Substitutions in a nanobody against a Fibrobacter beta helix

The target is a right-handed beta helix region from an unclassified Fibrobacter.

Target sequence: MRSKNYENQIFTEKVEVLEGTSTFENCIFEKGVYIKGDNKRHFLVGGVVRANFLSCIFRSKGDEPCVALWTRAQGEFVGCKMSSDDFVPVRIDTGAHGVFRDCSIDYPAKRCGVAIMVAASGDFGNCRFCRFGEDSAEVEPVYFDAHDKEKTRFENCSFCKK

Starting nanobody, numbered sequentially like the target: QVKLQESGGGLVQPGESLTLSCAVSVRISNILGVGWYRQAPGKQREMVASIGRSGTQMYLDSVKGRFTVSRDNTKNTVKLQMNSLKPEDTAIYYCNAAIDVRGAFDFYWGQGTQVTVSS

Here is the predicted structure of the unmutated complex.
Amino acid sequence: MRSKNYENQIFTEKVEVLEGTSTFENCIFEKGVYIKGDNKRHFLVGGVVRANFLSCIFRSKGDEPCVALWTRAQGEFVGCKMSSDDFVPVRIDTGAHGVFRDCSIDYPAKRCGVAIMVAASGDFGNCRFCRFGEDSAEVEPVYFDAHDKEKTRFENCSFCKK
Amino acid sequence: QVKLQESGGGLVQPGESLTLSCAVSVRISNILGVGWYRQAPGKQREMVASIGRSGTQMYLDSVKGRFTVSRDNTKNTVKLQMNSLKPEDTAIYYCNAAIDVRGAFDFYWGQGTQVTVSS
């Protein structure tokens, strides 16, 4: 997708944000949303791929996340609801950064709720992460690649079991 | 224990092709998804392609149309076909797999395979 504002839409296919800044308000995503930057352009003014989501609902199934941020992309999620039936709902990868405010994230207890990989980072404020289904004490709610933990923040967040 | 091993790297000329394979020590049905990453000298590792359990594919824009990721269920491998290779594709290529064996979900890295495209 190119830079665009979307309002009150239902997306039944995967969504890719590949350039510019896109804003989604009150939208529903029935497959994964992928925000993909480009190492060649990210340092230029206007070259960072950005997507902003206000009051959106993400429902992923099977092997898809609700959202994935790649390659220095930037995402902002305010008042969003995310649910995944079998996979990790939030993936932030390859130097990307995600800001989440007032979000709720429901995910299978046998998965992590967030995976942060390869110099990526997240900033989560007032978010609720709730596990469902068969509990596994050995699966951590947040996965970090070996060196990425210190760049990610959680403030006023809760991790619950449904 | 879960092990991943990449193979198929090598030295090629610009415009040539290579096929990388990621062999996984568990049944392919336990693999929820595989990502291919690359790291050039002095640069950060980056994801270039991924494939999910259902076959859903994702690509970095700079490789889309040239690279194809696929699963080979008969050989318990995931492959990355790299066509029209360019010098900027020179890197160590790694696979990473999200694997669930009897509820023991985790992510696993391979050791990498070198791809060199001469300039």

All structures and binding outcomes here are computed predictions, not measurements.

The first candidate carries N96L, and as a result predicted affinity falls sharply. The binder's Asn96, at the base of CDR3, only grazes the target's Arg91 and Met117. With leucine there, the model cannot place the nanobody reliably. Such light contacts do not explain so large a loss, and the starting design remains the baseline.

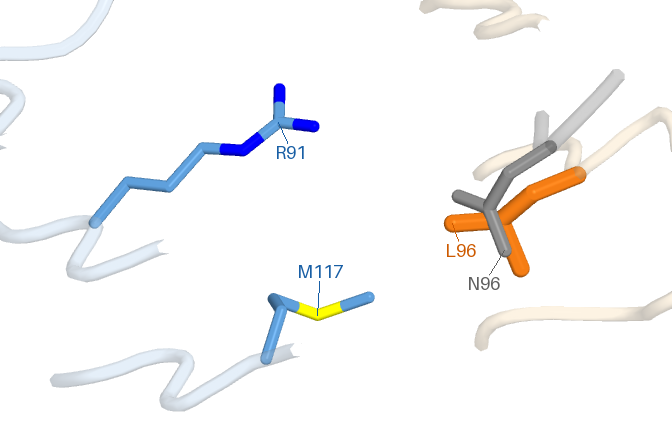
N96L is shown with the old side chain in gray, the new one in orange, and target residues Arg91 and Met117 in blue. These views use one predicted model apiece and draw its polar contacts as dashes; the text goes by what most predictions agree on, which may be fewer bonds.

Next come M58S and G103A, and the predicted verdict is a roughly equivalent binder. In CDR2, Met58 packs against the target's Lys14, Tyr34 and Trp70. Serine keeps the Trp70 contact and hydrogen-bonds to Lys36, perhaps offsetting the lost packing. CDR3 position 103 merely shifts from brushing the target's Val139 to brushing Ser136. Neither substitution is kept.

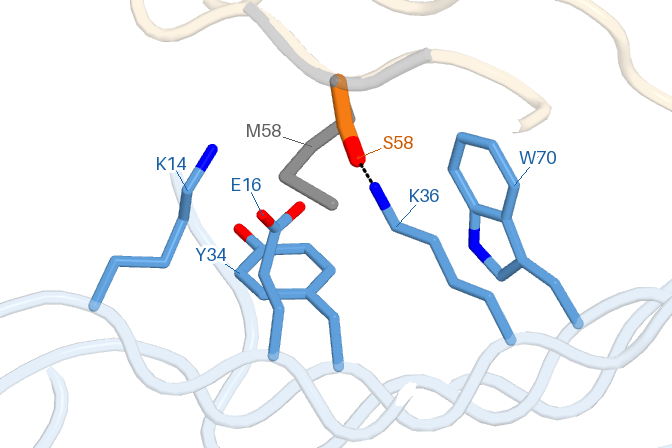
M58S is shown with target residues Lys14, Tyr34, Lys36 and Trp70.

With T56W and F105Y, the binder is expected to grip the target far worse. In the baseline, CDR2's Thr56 rests on the target's Glu64, and CDR3's Phe105 lies against Val88, Arg111 and Val139. The candidate has no dependable pose. Either the bulky tryptophan or the added hydroxyl could be hard to accommodate, and both are dropped.

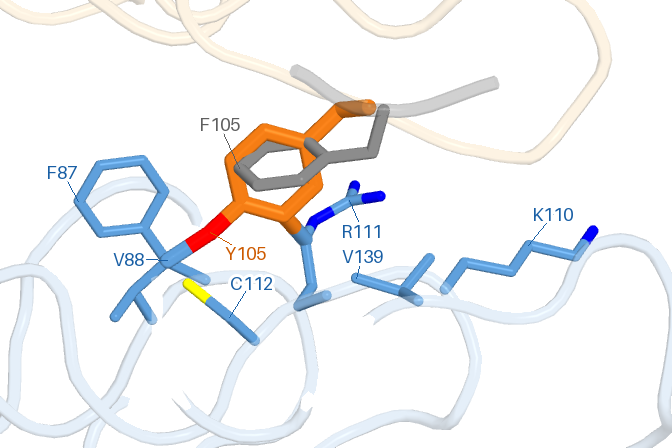
F105Y is shown with target residues Phe87, Val88, Arg111 and Val139.

By the model's reckoning, the variant with L32M and G33L is a stronger binder than the baseline. Both positions lie in CDR1. Leu32 packs on the target's Phe87 and Arg111, whereas methionine touches Phe87 and Asp63. Gly33 has no lasting contact, but leucine reaches Phe87 and Arg91, and the binder's Phe105 now meets Phe87 too. Fuller nonpolar cover of that ring plausibly explains the gain, though the credit cannot be divided. This pair enters the baseline.

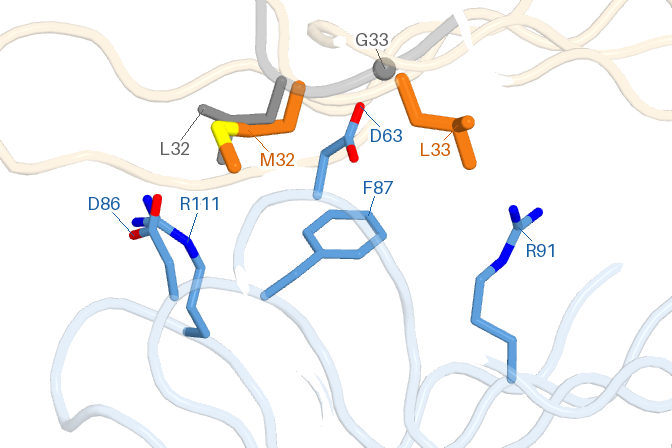
L32M and G33L are shown with target residues Asp63, Phe87, Arg91 and Arg111.

The N96D variant is predicted to lose much of its affinity. The binder's Asn96 just brushes the target's Met117, yet aspartate, nearly identical in shape, leaves no trustworthy pose. Since both a hydrophobic and a charged replacement fare badly, the neutral amide may help support CDR3, although the contacts cannot show this. Asn96 stays.

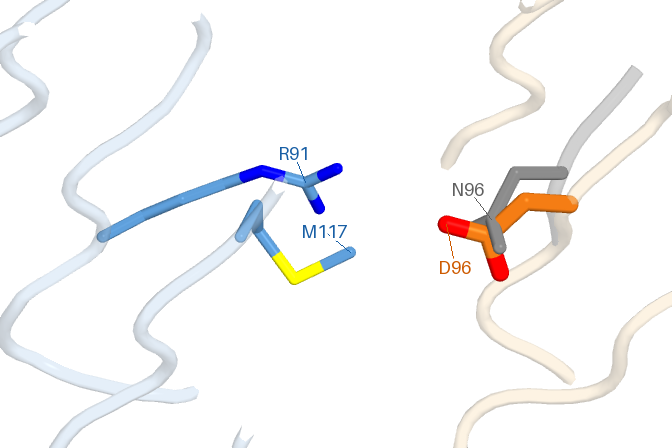
N96D is shown with target residues Arg91 and Met117.

As a result of R53P and D106G, modelled affinity drops steeply. CDR2's Arg53 packs on the target's Asp63 and hydrogen-bonds to it through the backbone. Proline, which lacks a backbone NH, keeps only the packing. In CDR3, glycine gives up Asp106's faint touch on the target's Tyr143, and the binder's Ala98 and Phe105 both leave Phe87. Either substitution could disturb its loop, and neither is retained.

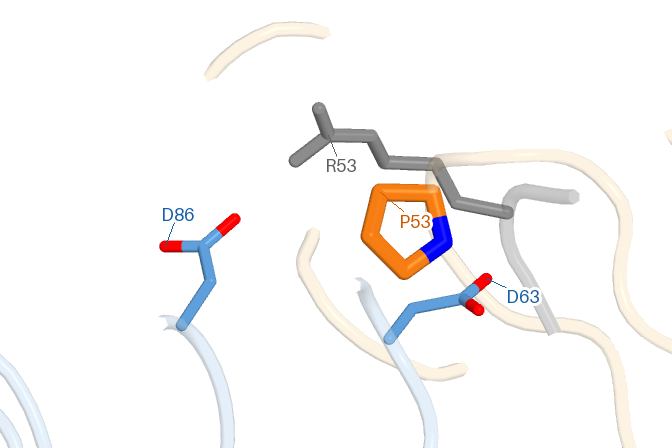
R53P is shown with target residues Asp63 and Asp86.

For M32R, the computed verdict is an impaired binder. The binder's Met32 packs on the target's Asp63 and Phe87. Arginine holds on to Phe87 and forms salt bridges with Asp63 and Asp86, but it also brings positive charge close to Arg111, and the binder's Phe105 loses Val139. Repulsion and the cost of stripping water from charged groups may outweigh the new bridges. Methionine stays.

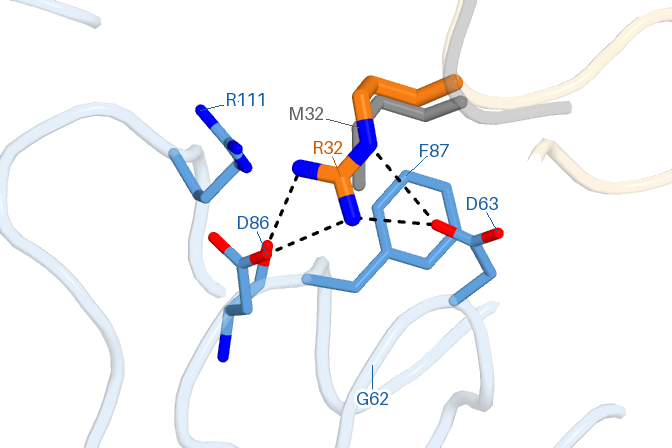
M32R is shown with target residues Asp63, Asp86, Phe87 and Arg111.

With M32N and G52T, the predicted grip is much weaker. Asparagine at 32 keeps the target's Phe87 but loses Asp63. In CDR2, Gly52 hardly meets Asp63, while threonine packs against it and adds a hydrogen bond. Elsewhere the binder's Ala98 loses Phe87 and its Phe107 loses Met117. A polar group beside the ring, or crowding at 52, could be responsible. The baseline stands.

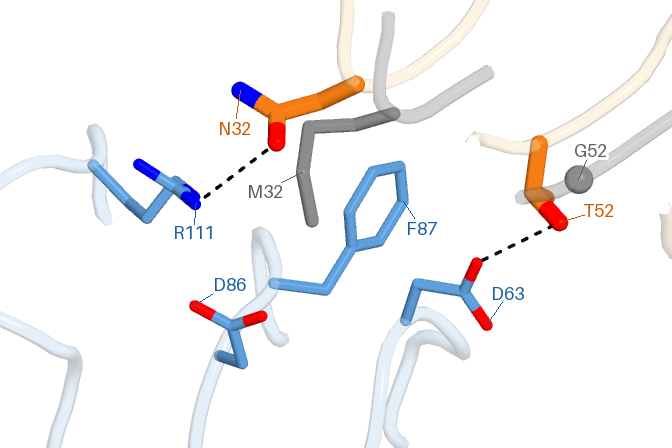
M32N and G52T are shown with target residues Asp63, Asp86, Phe87 and Arg111.

The model rates the variant with S54R and A104K a stronger binder than the baseline. CDR2's Ser54 hydrogen-bonds to the target's Asp63 through both side chain and backbone. Arginine keeps the backbone bond and lies along Gly62 and Asp63, while the binder's Thr56 gains hydrogen bonds to Asp63 and packing on Glu64. CDR3 position 104 makes no steady contact as either residue. A better seated CDR2 on this acidic loop is the likelier explanation, but the substitutions are not tested apart. Both are carried forward.

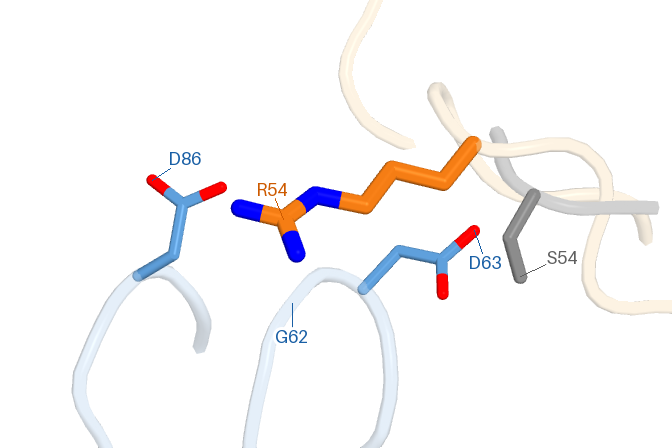
S54R is shown with target residues Gly62, Asp63 and Asp86.

The F105T variant is expected to lose a great deal of affinity. The binder's Phe105 packs among the target's Phe87, Val88, Arg111 and Val139. Threonine exchanges all this for hydrogen bonds to Arg111 and the backbone of Lys110, and the binder's Arg54 gains a salt bridge to Asp86. Because this substitution comes alone, it gives good reason to infer that polar bonds cannot replace the ring's buried surface. Phe105 is kept.

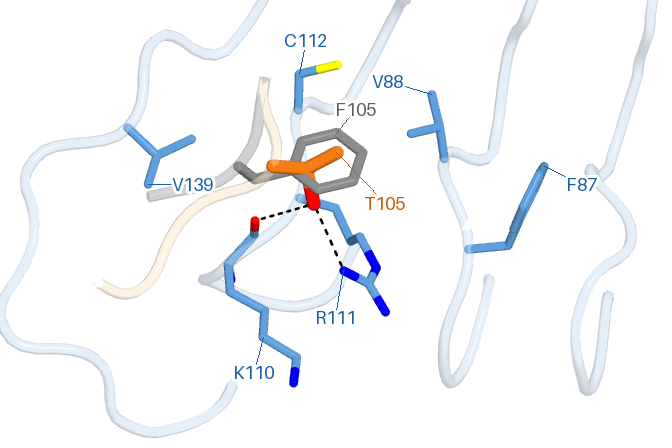
F105T is shown with target residues Phe87, Val88, Lys110, Arg111 and Val139.

G52L and F107L together bring a large fall in predicted affinity. The binder's Gly52 sits at the edge of the target's Asp63, and CDR3's Phe107 covers Cys112, Ala115, Met117 and Tyr143. The model finds no convincing arrangement for the candidate. Leucine may be too large at 52, as threonine may have been, or a poor stand-in for the flat ring at 107. Both are discarded.

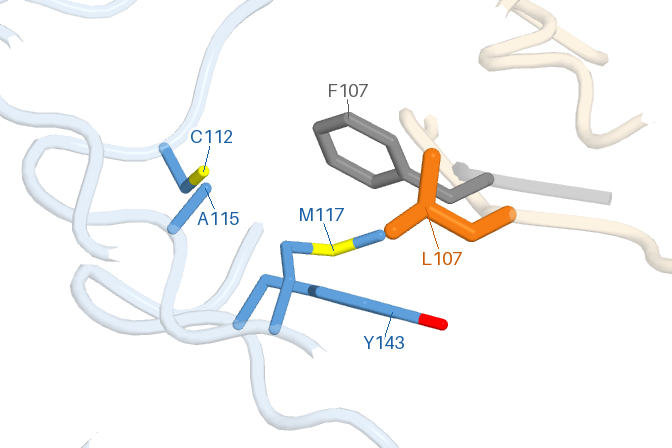
F107L is shown with target residues Cys112, Ala115, Met117 and Tyr143.

For F105G with D106H, the predicted verdict is a severely impaired binder. Glycine abandons all of Phe105's packing on the target's Phe87, Val88, Arg111 and Val139, and histidine loses Asp106's marginal contact with Tyr143. Given the result with threonine at 105, removing the ring is probably enough to explain this. The baseline is unchanged.

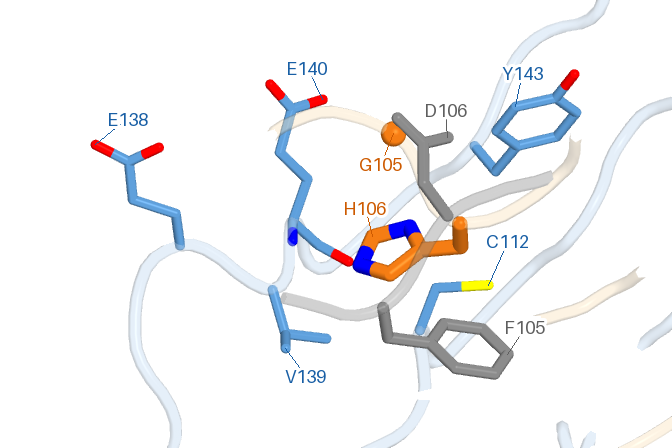
F105G and D106H are shown, with the old binder laid onto the new pose, near target residues Cys112, Val139 and Tyr143.

With R53A and A98V, the binder is modelled to hold the target far less well. Alanine at 53 keeps the backbone bond to the target's Asp63 and removes a like charge near Arg111, but forfeits the salt bridge to Asp86. In CDR3, Ala98 packs on Phe87, whereas valine only skims Arg91. The binder's Met32 and Phe105 also leave Phe87, and its Asp100 loses a salt bridge to Arg111. The whole cluster appears to loosen, from either cause, and the pair is set aside.

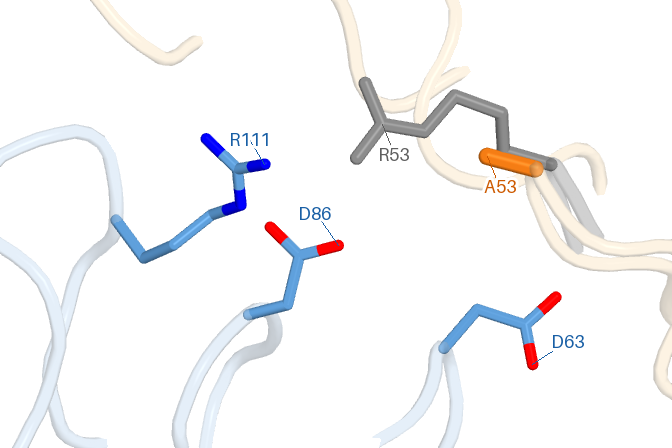
R53A is shown with target residues Asp63, Asp86 and Arg111.

By the model's estimate, L33Y binds more strongly than the baseline. The binder's Leu33 at this stage packs only on the target's Phe87, while tyrosine spans Phe87 and Arg91. A broad aromatic ring suits both a phenyl group and arginine's flat, charged end, which probably accounts for the gain. The binder's Gln57 also gains a backbone bond to Lys14 and its Met58 reaches Glu16, although Phe107 loses Met117. Tyr33 joins the baseline.

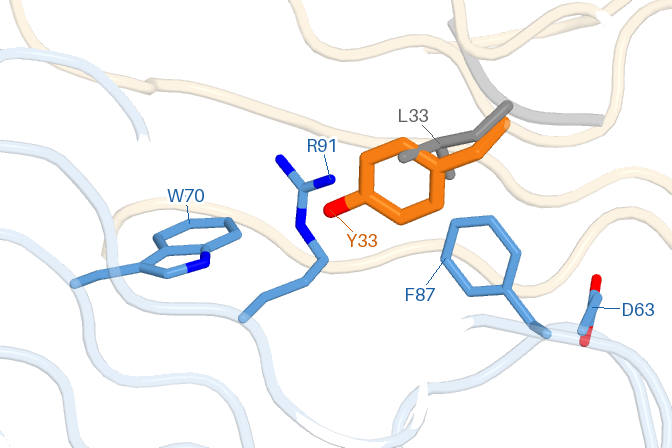
L33Y is shown with target residues Asp63, Trp70, Phe87 and Arg91.

The variant with T56S and F105L is predicted to suffer a large loss of affinity. Serine at 56 keeps the backbone bond to the target's Asp63 but loses threonine's side-chain bond and its packing on Glu64. Leucine at 105 retains only Arg111 among the ring's partners. Hydrophobic character alone may be insufficient there, though the serine could share the blame. Neither is adopted.

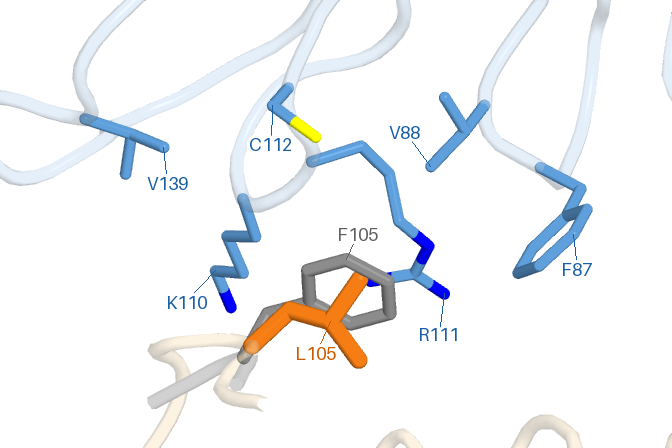
F105L is shown with target residues Phe87, Val88, Arg111 and Val139.

As a result of S50L and F107P, computed affinity decreases greatly. CDR2's Ser50 scarcely touches the target's Trp70, and leucine packs on Arg91 instead. Proline at 107 keeps Tyr143 but loses Cys112 and Ala115. The binder's Met32 also leaves Phe87, and its Arg54 leaves Gly62. Lost ring packing, a constrained CDR3 or extra bulk at 50 could each contribute, and the baseline stays as it is.

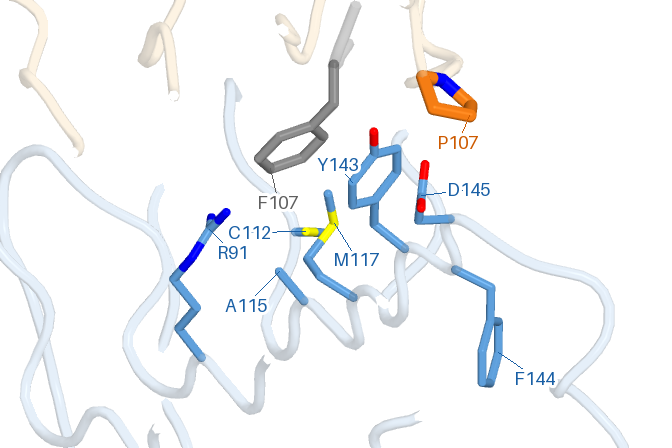
F107P is shown with target residues Cys112, Ala115, Met117 and Tyr143.

The best design overall is the L33Y candidate, which differs from the start by L32M, G33Y, S54R and A104K. It has a confidently modelled interface and is predicted to bind far better than the starting nanobody.

Final sequence: QVKLQESGGGLVQPGESLTLSCAVSVRISNIMYVGWYRQAPGKQREMVASIGRRGTQMYLDSVKGRFTVSRDNTKNTVKLQMNSLKPEDTAIYYCNAAIDVRGKFDFYWGQGTQVTVSS

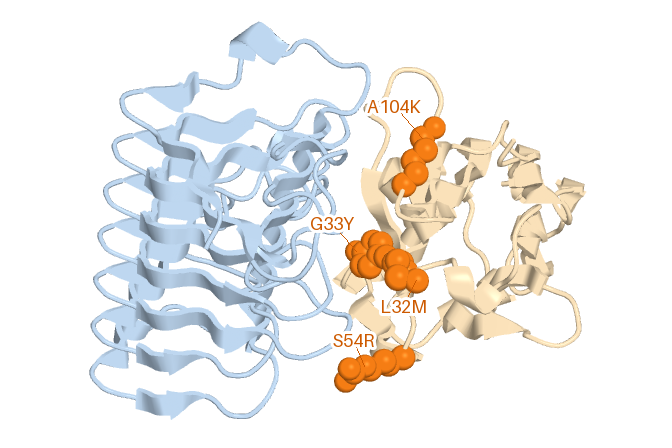
The final complex is shown with the target in pale blue, the binder in pale orange, and side chains that differ from the start as orange spheres.

The predictions favor a binder that surrounds the target's Phe87 with nonpolar surface: methionine at 32, tyrosine at 33 reaching on to Arg91, a small alanine at 98, and phenylalanine at 105. Phe107 against the target's Cys112, Ala115 and Tyr143 also seems worth keeping, though it is never changed alone. On the acidic loop around the target's Asp63, they favor hydrogen bonds from the binder's residues 53 to 56, with arginine at 53 bridging to Asp86, arginine at 54 and threonine at 56. The framework adds contacts that go untested, including Tyr37 with the target's Arg91 and Asp93, Met47 with Trp70, and Trp109 with Val118 and Asp145.

Binder positions 58 and 103 appear tolerant. The predictions argue against replacing Asn96, putting positive charge at 32, or trading Phe105's packing for hydrogen bonds. Less certainly, because these changes come in pairs, they discourage bulk at 50, 52 and 56, and proline at 53 or 107.